# Nanobody variants against a tick transposon protein

The target is a transposon protein from the tick Haemaphysalis longicornis, possibly a single domain of it. Its binding site combines a loop with a helical surface where hydrophobic and charged side chains lie close together.

Target sequence: MSRRLFPPPHPKLNRAKAVSLRLLQTGTYPCLAVLHEVYPEVYRDDACPSCRQTSTLAHMLWECGSACPKFSKEEWDSLLRSPALDKQILAVRRARDRTGGLDLPVPTWVSRVRDELASSPDPQ

Starting nanobody sequence: QLQLVESGGGLVQAGGSMRLSCAASGTIENYQVGWHRQAPGKQRELVAKIFLSVINYDDSVKGRFTISRDNTKNTVYLQMNSLKVEDTAVYYCAATDPEYYLRTYWGQGTQVTVSS

Numbering is sequential along each chain and follows no antibody scheme. All structures and outcomes here are computed, so even a plausible effect on binding remains an unmeasured prediction.

The target's loop runs from Cys68 to Ser72. Its helices supply hydrophobic Leu79 and Leu90, polar Ser78, and charged residues including Glu74, Glu75, Asp86, Lys87 and Arg93. Each step edits the nanobody and is compared with the best design so far, initially the starting sequence.

## Step 1: L102F

L102F is predicted to destabilize the complex and is not kept. Leu102 in CDR3 only grazes target Cys68, and phenylalanine finds no consistent partner. So marginal a contact does little to explain the result.

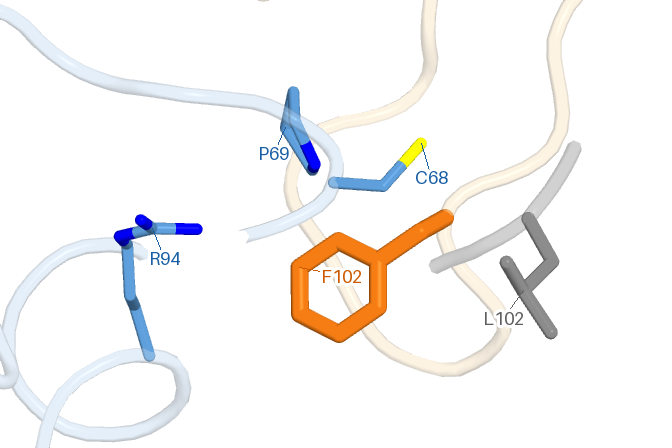
L102F with target Cys68, Pro69 and Arg94 in blue, the old side chain in gray and the new in orange, and the old binder overlaid on the new pose. The close-ups each come from a single predicted structure, whose polar contacts are dashed; only those that persist from model to model count as bonds in the text.

## Step 2: E29V and P98V

Together, E29V and P98V are predicted to destabilize the complex greatly. Glu29 in CDR1 forms a salt bridge with target Lys87, while Pro98 in CDR3 rests against target Phe71 and Leu90. The valines remove a charge and a rigid ring, but the variant cannot be placed reliably, and either edit could be responsible.

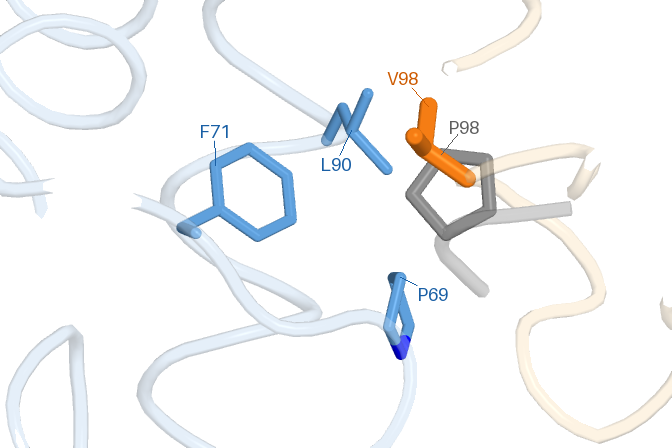
P98V beside target Pro69, Phe71 and Leu90.

## Step 3: L52W and P98Y

Pairing L52W with P98Y gives a large predicted destabilization. Leu52 in CDR2 lies against target Ser78, Leu79 and Lys87, and binder Pro98 against target Phe71 and Leu90. Bulky aromatic rings may crowd either spot, although no dependable pose emerges to show this.

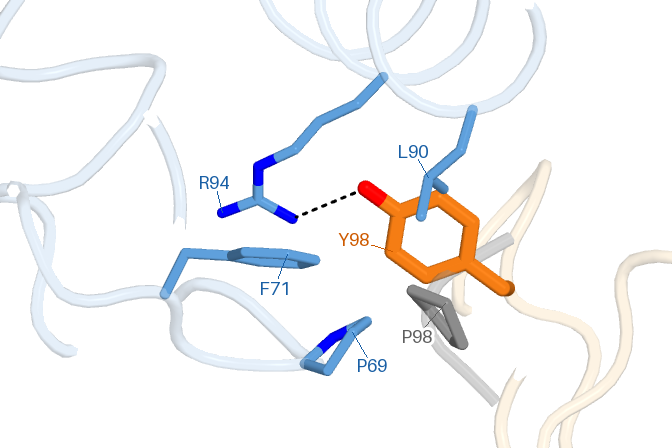
P98Y with target Pro69, Phe71, Leu90 and Arg94.

## Step 4: S53D and T96I

Together, S53D and T96I are predicted to stabilize the complex, and both are carried forward. Asp53 in CDR2 keeps serine's hydrogen bond to target Ser78, and Ile96 in CDR3 keeps threonine's contact with target Pro69. A carboxylate may accept that bond better, and isoleucine may better suit the nonpolar proline ring, but neither edit can be credited alone.

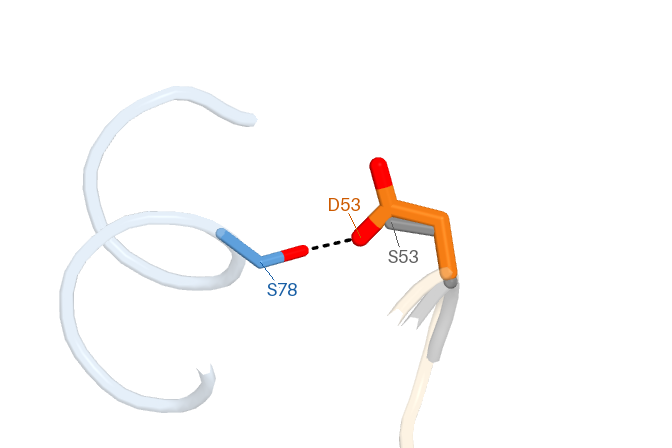
S53D next to target Ser78.

## Step 5: N30Y and V54K

N30Y with V54K is predicted to destabilize the complex severely, leaving its geometry uncertain. Asn30 in CDR1 hydrogen-bonds to target Asp86 and Lys87 and touches Leu90, while Val54 in CDR2 sits against target Glu74 and Glu75. Lysine might seem suited to those acids, but any attraction evidently fails to offset the cost of the pair.

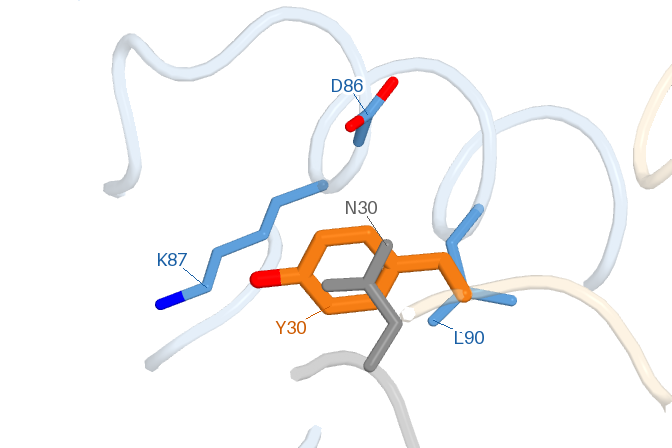
N30Y among target Asp86, Lys87 and Leu90.

## Step 6: V54Y and E99S

For V54Y plus E99S, the prediction is a much less stable complex with no trustworthy pose. Glu99 in CDR3 contacts target Leu90 and forms a salt bridge with target Arg93. Serine cannot keep that bridge, and tyrosine may be too large for valine's place against target Glu74 and Glu75. The two effects cannot be separated here.

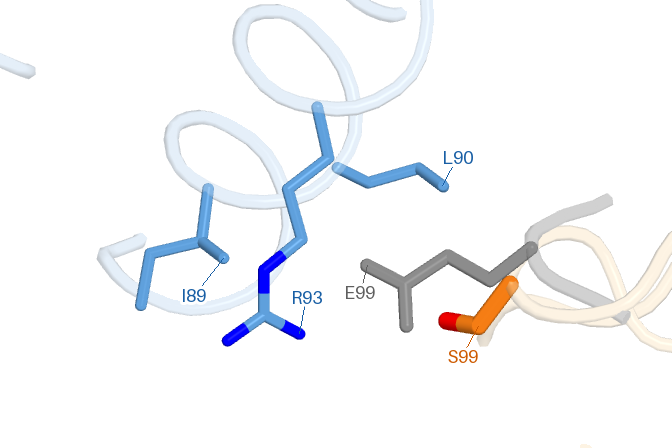
E99S with target Ile89, Leu90 and Arg93, the variant overlaid on the earlier pose.

## Step 7: E29Y

E29Y alone is predicted to destabilize the complex sharply. Binder Glu29 sits near the like charge of target Asp86, but also pairs with target Lys87. The tyrosine variant has no reliable placement, suggesting that the lost salt bridge or added bulk outweighs any relief from repulsion.

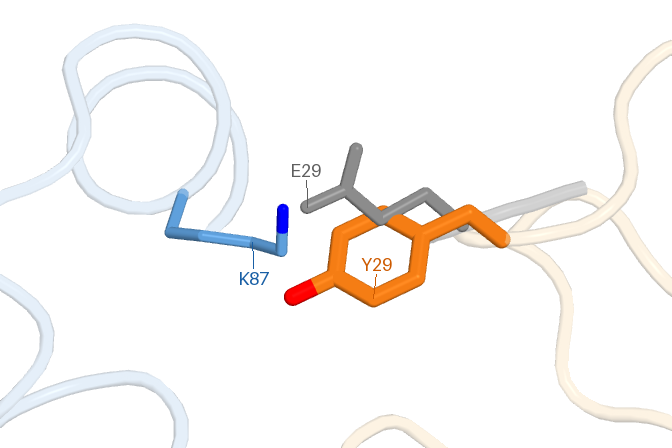
E29Y beside target Lys87.

## Step 8: Q32R

Q32R brings a large predicted loss of stability. Gln32 in CDR1 hydrogen-bonds to the target's Lys70 backbone and Glu75, and touches its Phe71. Arginine complements the acid in charge but may be too long for this arrangement, and the variant's pose is unresolved.

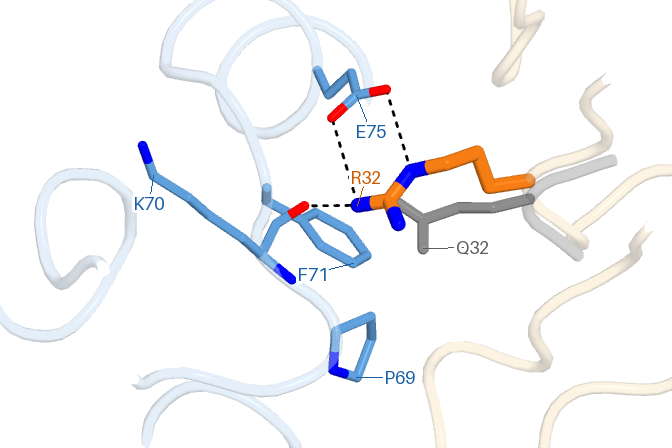
Q32R with target Pro69, Lys70, Phe71 and Glu75.

## Step 9: F51Y

F51Y is predicted to destabilize the complex. Phe51 in CDR2 nestles against target Phe71, Glu75 and Leu79, whereas tyrosine loses Leu79. Elsewhere, binder Lys49 gains a hydrogen bond to the target's Lys70 backbone, but binder Glu29 loses its salt bridge to target Lys87. The added hydroxyl may suit this largely nonpolar patch poorly and shift the binder.

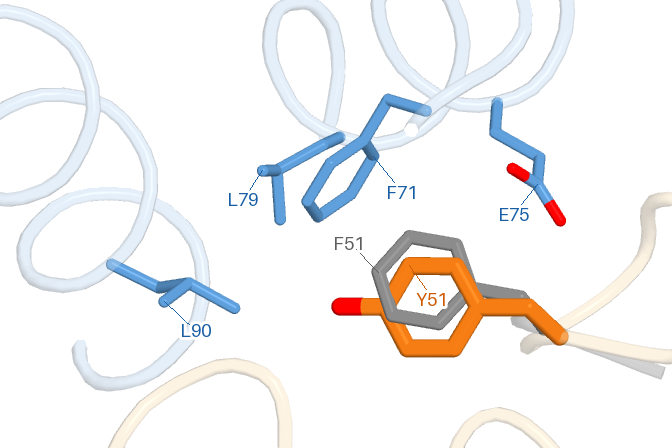
F51Y among target Phe71, Glu75, Leu79 and Leu90.

## Step 10: N30R

With N30R, the complex is predicted to be far less stable. Binder Asn30 hydrogen-bonds to both acidic Asp86 and basic Lys87 on the target, while the arginine variant cannot be positioned with confidence. A small neutral amide probably serves these opposite charges better than a long cation does.

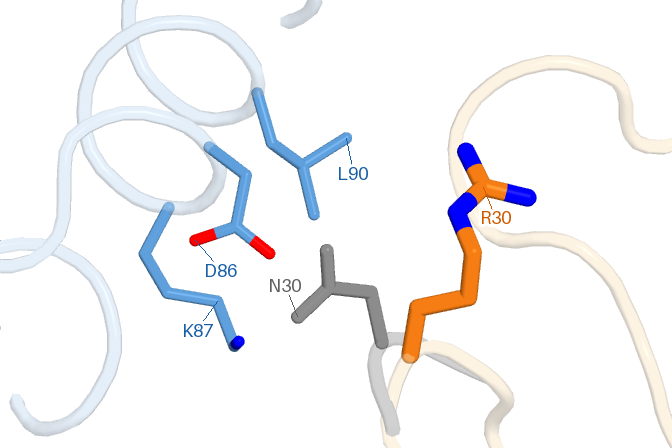
N30R near target Asp86, Lys87 and Leu90.

## Step 11: Y101P

Y101P is predicted to stabilize the complex and joins the best design so far. Proline at this CDR3 position lies against target Cys68 and Pro69, just as tyrosine does. The contacts therefore do not explain the gain, though proline may hold the loop in a favorable shape.

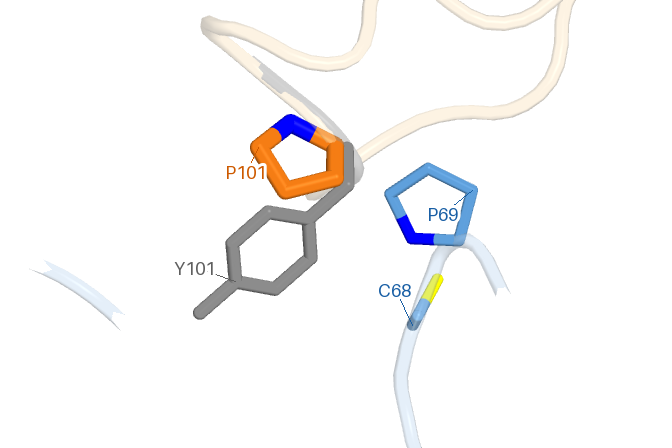
Y101P beside target Cys68 and Pro69.

## Step 12: E99G

With E99G, the complex is predicted to be more stable, and the edit is kept. The salt bridge to target Arg93 disappears, and glycine only brushes target Leu90, Arg93 and Arg94. Binder Asn30 gains packing against target Lys87 and Leu90, and binder Ile96 against target Cys68. Meanwhile, binder Gln32 and Pro101 lose touch with target Phe71 and Pro69, respectively. Glycine may let CDR3 settle in a way that is worth more than the salt bridge.

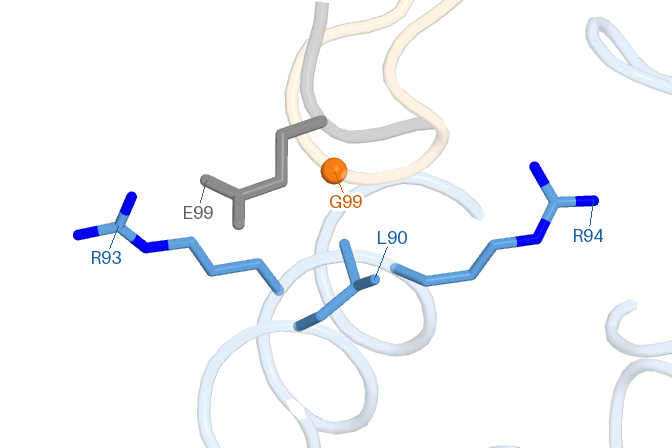
E99G with target Leu90, Arg93 and Arg94.

## Step 13: Q32L

Q32L is predicted to destabilize the complex. Leucine keeps contact with target Pro69 and adds Phe71, but cannot make glutamine's hydrogen bonds to the target's Lys70 backbone and Glu75. Binder Glu29 and Phe51 also lose packing against target Lys87 and Leu90, respectively. Nonpolar contact seems a poor substitute for hydrogen bonding here.

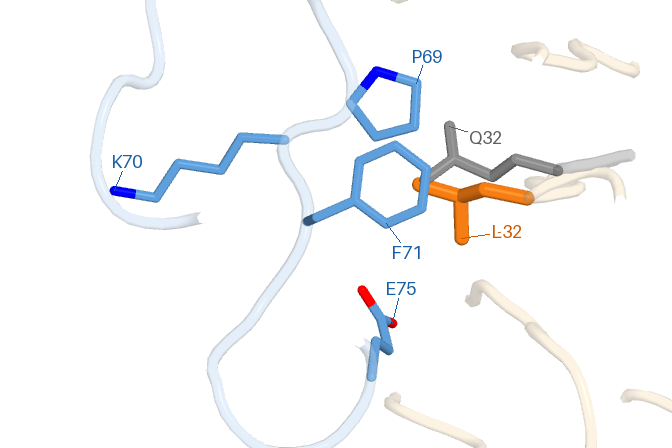
Q32L among target Pro69, Lys70, Phe71 and Glu75.

## Step 14: K49E

The charge reversal K49E is predicted to destabilize the complex heavily. Lys49 in CDR2 forms a salt bridge with target Glu75 and a hydrogen bond to the target's Lys70 backbone. Glutamate would probably forfeit both and repel the target acid, consistent with the lack of a well-defined pose.

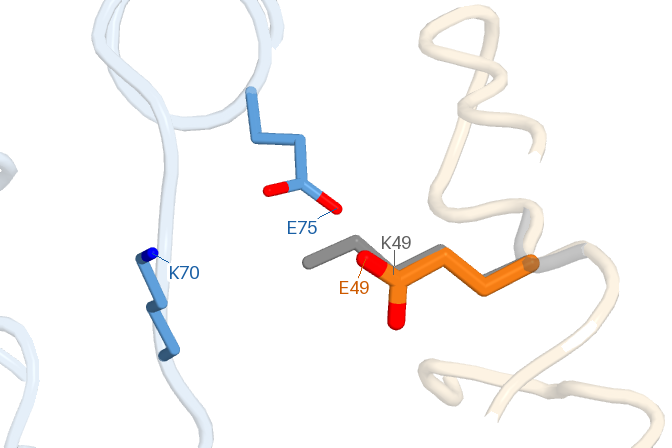
K49E with target Lys70 and Glu75, the variant overlaid on the earlier pose.

## Step 15: Q32R and V54I

Combining Q32R and V54I causes a large predicted destabilization. Binder Arg32 keeps the bond to the target's Lys70 backbone, trades target Pro69 for Phe71, and forms a salt bridge with target Glu75. Binder Ile54 adds target Ser78 to valine's contacts. Elsewhere, binder Ile96 exchanges target Cys68 for Phe71, and binder Glu29 and Phe51 lose the same packing as in step 13. These contacts hardly explain so large a drop, but Q32R is also costly alone in step 8.

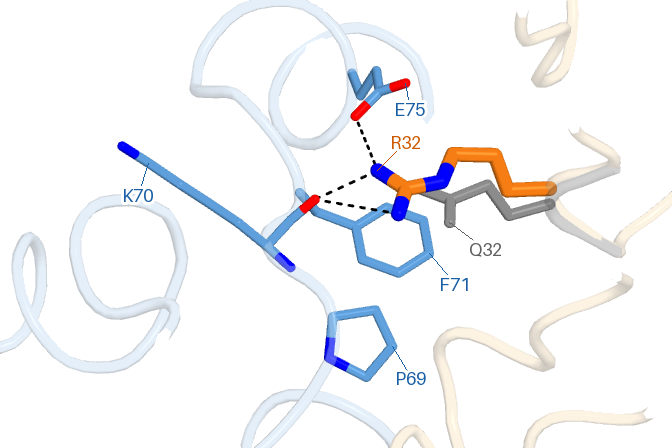
Q32R beside target Pro69, Lys70, Phe71 and Glu75.

## Step 16: Q32R and P98I

Q32R with P98I is predicted to destabilize the complex greatly, and no clear binding mode remains. Binder Pro98 now rests on target Pro69, Phe71 and Leu90, while binder Gln32 bonds to the target's Lys70 backbone and Glu75. Because Q32R is already unfavorable alone, isoleucine's share is unknown.

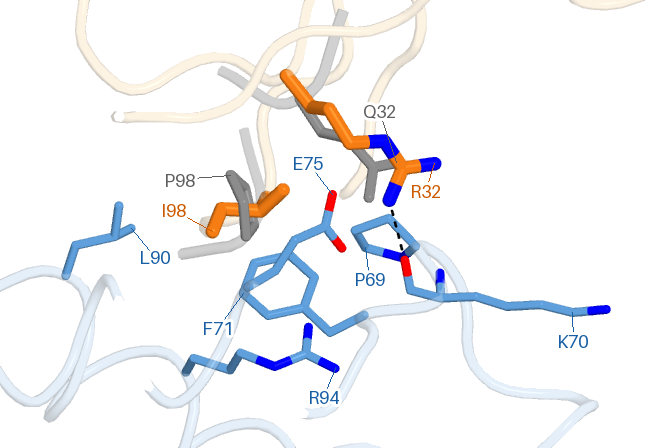
P98I and Q32R with target Pro69, Lys70, Phe71, Glu75, Leu90 and Arg94.

## Step 17: F51R

F51R lowers the predicted stability of the complex steeply. In the best design so far, Phe51 spans target Phe71, Glu75, Leu79 and Leu90. The arginine variant has no credible placement, plausibly because a flexible, charged chain cannot replace a ring among mostly hydrophobic neighbors.

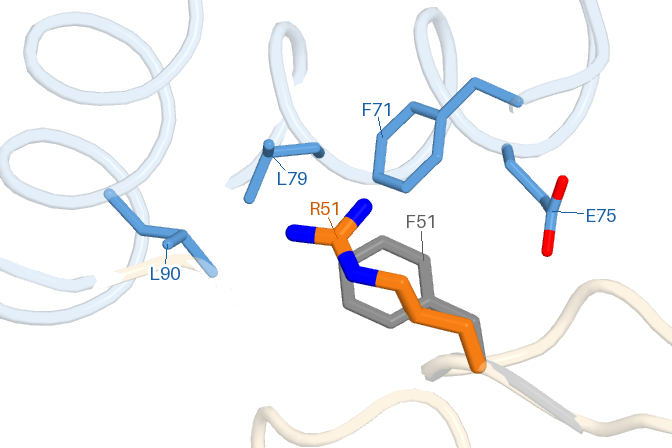
F51R with target Phe71, Glu75, Leu79 and Leu90, the variant overlaid on the earlier pose.

## Step 18: Q32W and K49Y

Q32W and K49Y are jointly predicted to destabilize the complex severely. Both original residues engage the target's Lys70 backbone and Glu75. Aromatic replacements probably disrupt this shared polar network, although the pose is too uncertain to show how.

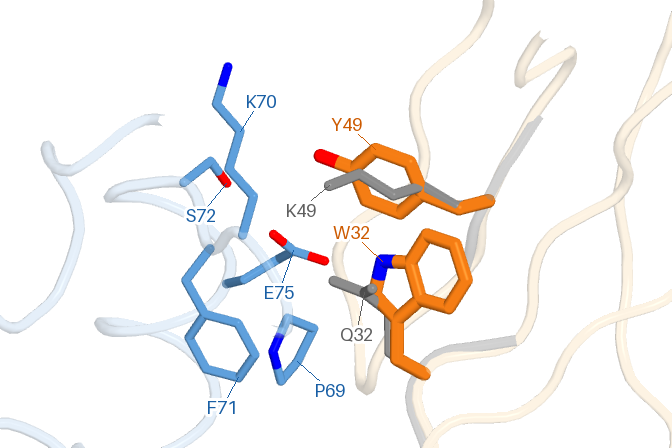
Q32W and K49Y with target Pro69, Lys70, Phe71, Ser72 and Glu75, the variant overlaid on the earlier pose.

## Step 19: P98D

P98D is predicted to destabilize the complex greatly. The binder adopts a different pose, in which its Asp98 forms salt bridges with target Lys17 and Arg93 and touches target Arg96. Proline's contacts with target Pro69, Phe71 and Leu90 are gone, suggesting that this nonpolar patch accommodates a charge poorly.

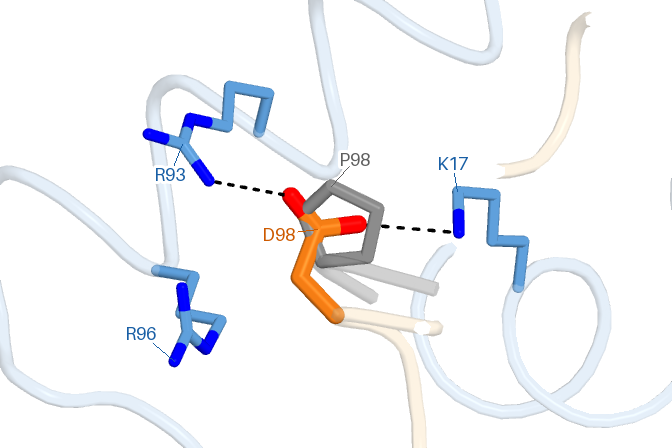
P98D with target Lys17, Arg93 and Arg96, the old binder overlaid on the new pose.

## The best design and what the predictions favor

The best design overall comes from step 12 and carries S53D, T96I, E99G and Y101P. Its complex is predicted to be far more stable than the starting one, with a confidently modelled interface.

Final nanobody sequence: QLQLVESGGGLVQAGGSMRLSCAASGTIENYQVGWHRQAPGKQRELVAKIFLDVINYDDSVKGRFTISRDNTKNTVYLQMNSLKVEDTAVYYCAAIDPGYPLRTYWGQGTQVTVSS

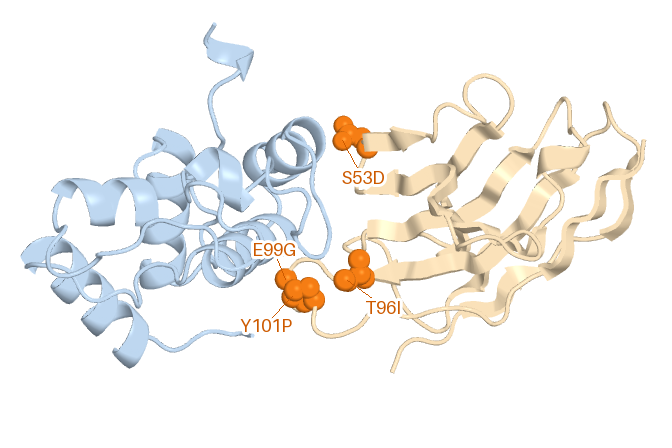
The final complex, with the target pale blue, the binder pale orange and the side chains that differ from the start as orange spheres.

The predictions favor a nonpolar center, with binder Phe51 and Pro98 covering target Phe71 and Leu90, flanked by binder Leu52, Val54 and Ile96. Around it they favor closely matched polar groups. Binder Gln32 and Lys49 engage the target's Lys70 backbone and Glu75, binder Asn30 bridges target Asp86 and Lys87, and the binder acids Glu29 and Asp53 meet target Lys87 and Ser78, respectively. In CDR3 they prefer Gly99 and Pro101, the latter finally resting against target Asp97, perhaps for the loop shape they allow.

On the binder, the predictions argue against added polarity at position 51, an acid at 49 or 98, bulky replacements at 29 or 30, arginine or leucine at 32, and phenylalanine at 102. Overall, they favor preserving the fit of the nonpolar center and its polar rim over adding salt bridges.